Designing a nanobody against a Bacilli tetratricopeptide repeat protein

The target is the Tetratrico peptide repeat group 5 domain-containing protein from Bacilli: MSSEELEDALLGLGSTYRTLGEYEKSKQIFLKGMETYPDNKAIQTFYAMTLYNLKEHSKAMEILLNCLTETTKDPAILSYRKAIDFYSNQLDRLWK

The starting nanobody, numbered sequentially along its chain, is: EVQLVESGGGLVQAGGSLRLSCVASGITSSLEVMAWYRQPPGNERDWVATIGDEIKFYADSVKGRFTVSRDNAKNTLYLQMNSLEPEDTATYYCWDLFDDIWGQGTLVTVSS

Predicted complex (target, then binder):
Amino acid sequence: MSSEELEDALLGLGSTYRTLGEYEKSKQIFLKGMETYPDNKAIQTFYAMTLYNLKEHSKAMEILLNCLTETTKDPAILSYRKAIDFYSNQLDRLWK
Amino acid sequence: EVQLVESGGGLVQAGGSLRLSCVASGITSSLEVMAWYRQPPGNERDWVATIGDEIKFYADSVKGRFTVSRDNAKNTLYLQMNSLEPEDTATYYCWDLFDDIWGQGTLVTVSS
């Protein structure tokens, strides 16, 4: 019970810093949140939003695509999991 | 090295109030994000409140009764506890989230 409440508090704190424009503080909170609660996909998702604000767009997309494939129940998305995971960290790569 | 020392615990009747202090010492203390935890007798530590700058979060069991605050000039974290209940009986610890450092605790006993 108290562990779940702390997860929500860290998510809220990181999100509040992001909406205030304190992007580096937001990032530090979310990094600690993910270290402490590595299975919390909501923290990972909000971290990606902060990375977007910090212009780390490729990393933000990687995190969100990984979250998508790890949490989806949609059979169409699941049938492409291998491909999505393969591209998630190399979206800018050009293929001859 | 950062060291945290809690104080202000004691015996209080239900409905009463106490103010806990947590003084941080050490050259490298960040004090960016601090928290209060409590450990009831025979139980695990439970999260109570977290503060970052002026942004505060509370466990549902203490909302409206407890207030976390800090004085950065004194490197001191506070927990104002009002409307105390016997269920609030616990050893209270402060925690520095980024340094992962705990204080030694201060005992609060709430009698009915």

All structures and binding outcomes here are computed predictions, not assay results.

Is F57S/L97E bad news for binding?

Result: Yes, predicted binding suffers badly. In the starting nanobody, CDR2 Phe57 rests against target Ala9, Gly12 and Leu13, while CDR3 Leu97 meets target Leu10 and Lys32. The new design has no reliable bound position. Lost hydrophobic surface is a likely cause, though neither replacement can be blamed alone.

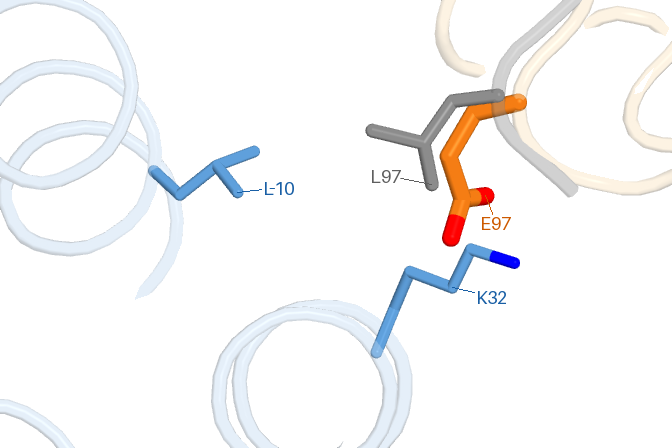
L97E is overlaid on the earlier design's pose, with the old side chain gray, the new one orange, and target Leu10 and Lys32 blue. These views use one predicted model apiece and draw its polar contacts as dashes; the text follows the consensus of the predictions, so the two can differ.

Is there any binding benefit from W95F?

Result: Yes, a predicted benefit, and this becomes the running best. Neither ring at this CDR3 position steadily touches the target. Elsewhere, binder Asp60 gains packing against target Glu5, and binder Asp100 gains a salt bridge to target Lys32. The smaller ring may help indirectly by letting its neighbours settle.

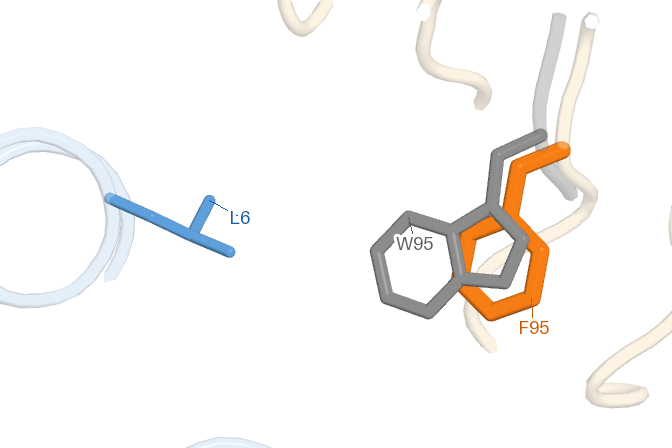
W95F is shown with target Leu6.

Would F98D be a gain or a loss for binding?

Result: A predicted loss. CDR3 Phe98 lies against target Gln28, Ile29 and Lys32, whereas aspartate only grazes Lys32. A negative charge near lysine apparently cannot make up for the ring's broad nonpolar surface.

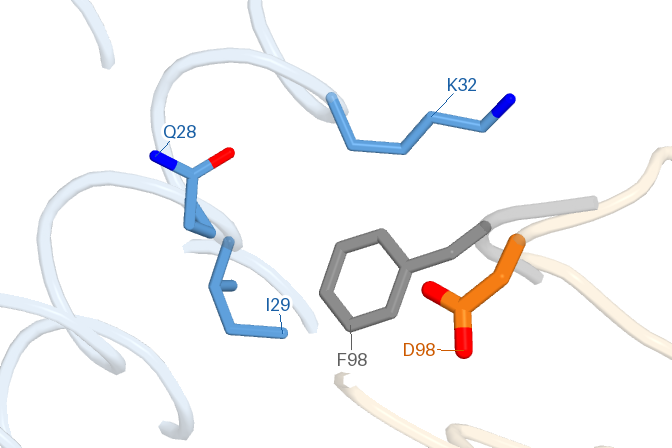
F98D is shown with target Gln28, Ile29 and Lys32.

Does V33F/D53I hurt binding?

Result: Yes, predicted binding drops steeply, and no dependable complex emerges. In the running best, CDR1 Val33 touches target Leu13 and Ile29. CDR2 Asp53 hydrogen-bonds to target Tyr17 and forms a salt bridge with target Lys25. Isoleucine's side chain can make neither bond, and phenylalanine may crowd the valine's site, so either could be responsible.

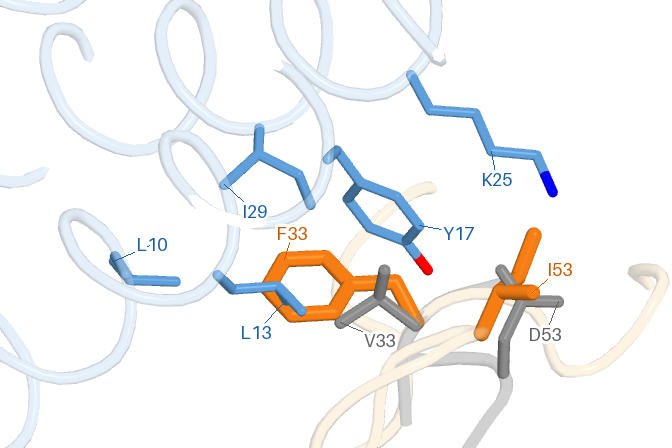
V33F/D53I is overlaid on the earlier pose with target Leu10, Leu13, Tyr17, Lys25 and Ile29.

Does I55L bring any binding benefit?

Result: None, it is a predicted liability. CDR2 Ile55 fits against target Leu13, Thr16 and Tyr17, and leucine loses the Tyr17 contact. Since these side chains are equal in size, the position of the branch seems to matter.

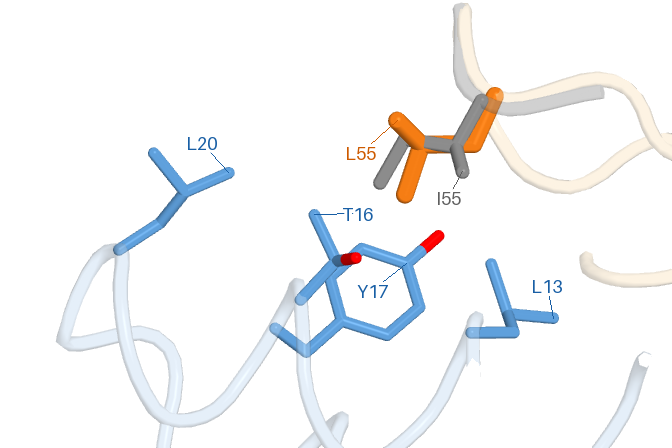
I55L is shown with target Leu13, Thr16, Tyr17 and Leu20.

Is F57H a gain or a loss for binding?

Result: A computed loss. Histidine still covers target Ala9, Gly12 and Leu13, although binder Asp60 stops packing against target Glu5. This patch of helix offers no side-chain hydrogen bonds, so it probably suits phenylalanine better than a polar ring.

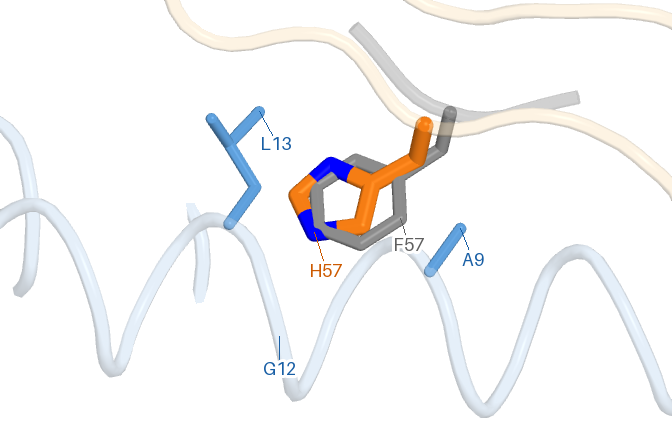
F57H is shown with target Ala9, Gly12 and Leu13.

Is D99R bad news for binding?

Result: No, the prediction is about neutral, and the running best keeps Asp99. Neither residue at this CDR3 position has a lasting target contact, which may be why reversing the charge matters so little.

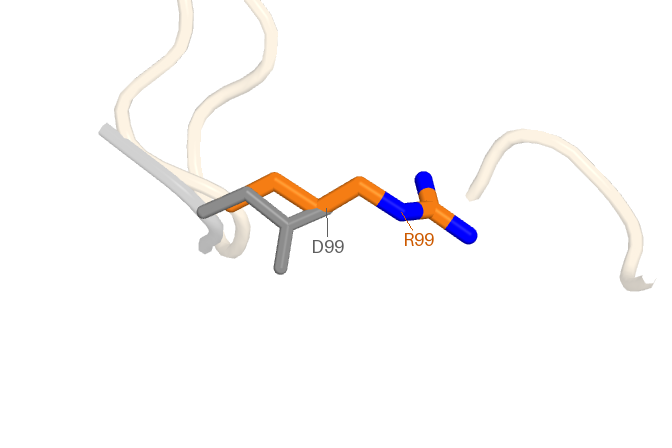
D99R is shown with no target residue close enough to draw.

Is there any binding benefit from D53W/L97Y/F98T?

Result: None, it is a large predicted liability, with no trustworthy bound arrangement. The design removes the charge that pairs with target Lys25, adds bulk beside target Lys32, and drops the ring covering target Gln28 and Ile29. These effects cannot be separated here.

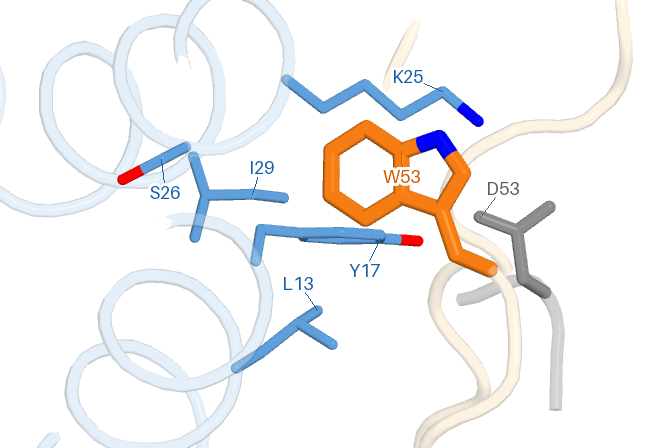
D53W is overlaid on the earlier pose with target Leu13, Tyr17, Lys25, Ser26 and Ile29.

Would S29A/L97V be a gain or a loss for binding?

Result: A predicted gain, and both replacements join W95F in the running best. CDR1 position 29 has no stable target contact before or after. Binder Val97 keeps leucine's packing and backbone hydrogen bond with target Lys32. Binder Thr50 now meets target Ala9, and the backbone bond to target Tyr17 passes from binder Gly52 to Asp53, which stops packing against that ring. Binder Asp60 loses its backbone bond to target Glu5. The shorter valine may let the nanobody reseat, but neither replacement is tested alone.

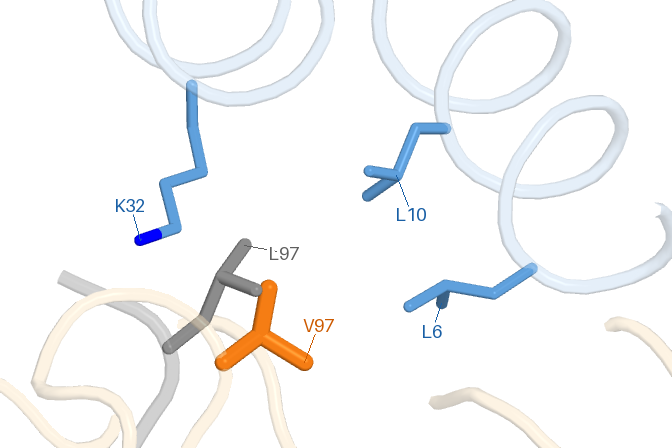
L97V is shown with target Leu6, Leu10 and Lys32.

Does V97I hurt binding?

Result: Yes, modelled binding suffers. Isoleucine holds target Lys32 as valine does, but binder Thr50 loses target Ala9. Binder Asp53 and Asp60 regain their earlier contacts, with Asp60 now near the like charge of target Glu5. The extra carbon may partly undo the reseating.

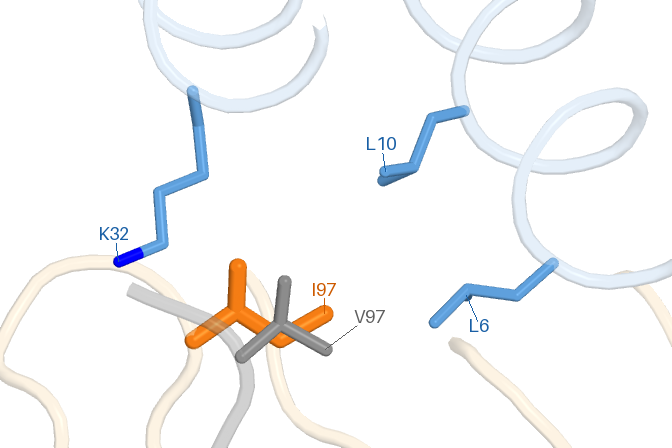
V97I is shown with target Leu6, Leu10 and Lys32.

Does T50S offer any binding benefit?

Result: None, the predicted cost is large. CDR2 Thr50 nestles against target Leu6 and Ala9, which serine only brushes, and binder Val33 also loses target Ile29. Serine keeps the hydroxyl but lacks the methyl group, suggesting that this methyl fills an important nonpolar gap.

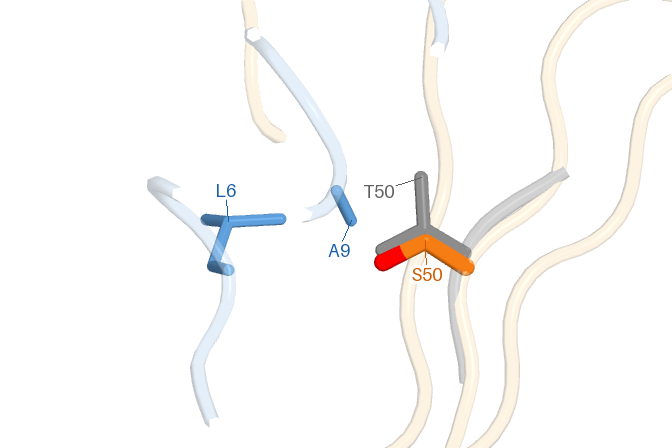
T50S is shown with target Leu6 and Ala9.

Is S30I/F95W/F98L a gain or a loss for binding?

Result: A large predicted loss. CDR1 position 30 makes no steady contact either way. The restored binder Trp95 touches target Leu6 and Lys32, while Leu98 keeps target Gln28 and Lys32 but misses Ile29. Binder Gly52 and Asp53 regain contacts with target Tyr17, but binder Thr50 loses target Ala9 and binder Asp60 nears the negative target Glu5. Tryptophan's poorer showing earlier and the lost ring at 98 make both plausible contributors.

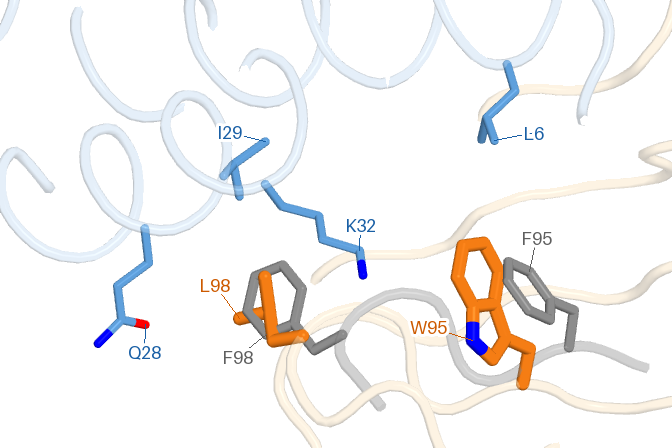
F95W/F98L is shown with target Leu6, Gln28, Ile29 and Lys32.

Is T28G/E54D/K56T bad news for binding?

Result: No, good news: predicted binding rises, and all three enter the running best. Position 28 in CDR1 and positions 54 and 56 in CDR2 lack persistent target contacts before and after. Binder Asp53 trades its backbone bond to target Tyr17 for packing, and binder Val33 loses target Ile29. These contacts do not explain the improvement.

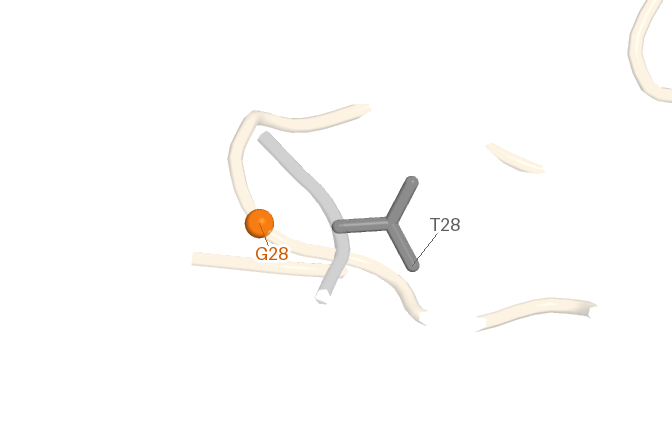
T28G is shown with no target residue close enough to draw.

Is there any binding benefit from V97Q/F98S?

Result: None, expected binding is far weaker, and the nanobody cannot be placed with confidence. Binder Val97 and Phe98 both lie against target Lys32, with the ring also covering target Gln28 and Ile29. Polar replacements probably match Ile29 and the lysine's hydrocarbon stem poorly.

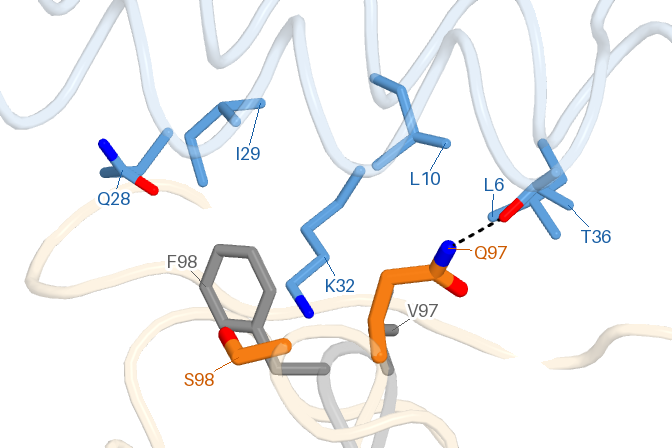
V97Q/F98S is overlaid on the earlier pose with target Leu6, Leu10, Gln28, Ile29, Lys32 and Thr36.

Would F57W/D100W be a gain or a loss for binding?

Result: A heavy predicted loss, leaving the bound position uncertain. Tryptophan may be too large for the site of binder Phe57 over target Ala9, Gly12 and Leu13. At CDR3 position 100, it cannot keep the salt bridge to target Lys32. Either or both could matter.

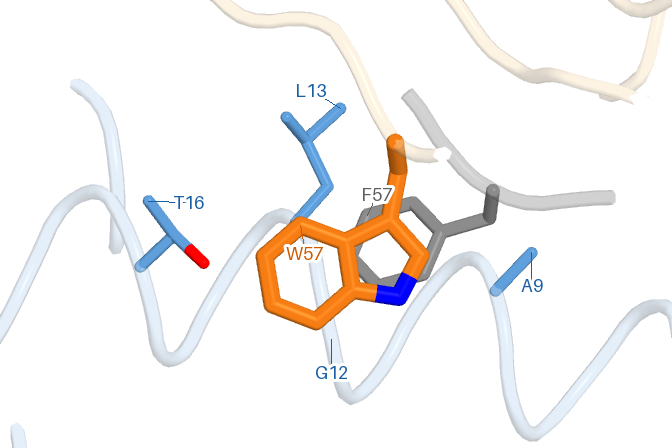
F57W is overlaid on the earlier pose with target Ala9, Gly12, Leu13 and Thr16.

Does I55L/D100E hurt binding?

Result: Yes, computed binding weakens. Binder Leu55 keeps target Leu13, Thr16 and Tyr17 this time, so any cost from leucine would be subtler than a missing contact. Binder Glu100 retains the salt bridge and leans on target Lys32, but also approaches target Glu35. Repulsion there may contribute, though I55L alone was already unfavorable.

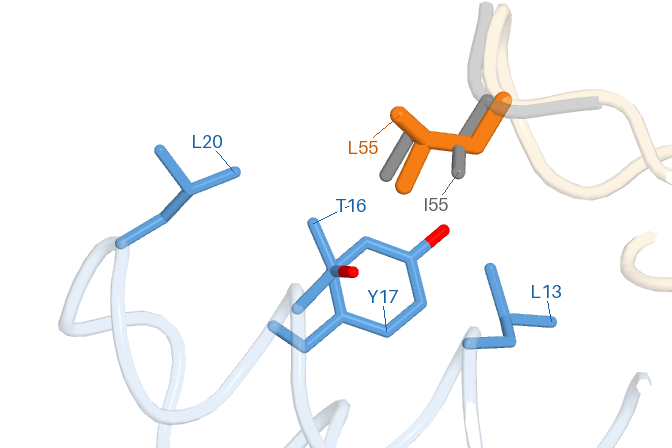
I55L is shown with target Leu13, Thr16, Tyr17 and Leu20.

The best design overall carries T28G/S29A/E54D/K56T/W95F/L97V. It has a confidently modelled interface and is predicted to bind far better than the start.

Its sequence is: EVQLVESGGGLVQAGGSLRLSCVASGIGASLEVMAWYRQPPGNERDWVATIGDDITFYADSVKGRFTVSRDNAKNTLYLQMNSLEPEDTATYYCFDVFDDIWGQGTLVTVSS

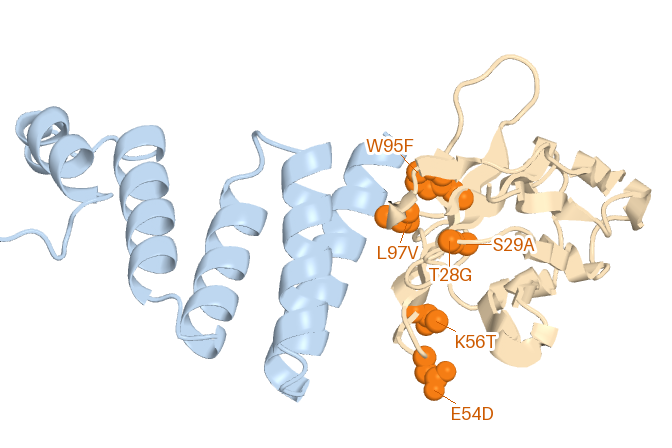
The final complex shows the target in pale blue and the binder in pale orange, with side chains that differ from the start as orange spheres.

The predictions favor closely fitted nonpolar contacts along this target's helices. Binder Thr50 supplies a methyl group near target Leu6 and Ala9, beside framework Trp47, which is never varied. Binder Phe57 lays a nonpolar ring over target Ala9, Gly12 and Leu13, while the branched binder residues Val33 and Ile55 also meet Leu13. In CDR3, the favored combination is a compact Val97 and an aromatic Phe98 against target Lys32, with phenylalanine rather than tryptophan at 95.

The favored designs also keep aspartates at binder positions 53 and 100, paired with target Lys25 and Lys32 respectively, although neither is replaced alone. The predictions argue against trimming Thr50 to serine, putting polar residues at 57 or 98, and assuming that near matches such as leucine at 55 or isoleucine at 97 are harmless. Designs that bring larger aromatic residues into contact positions also fare poorly, though always alongside other replacements.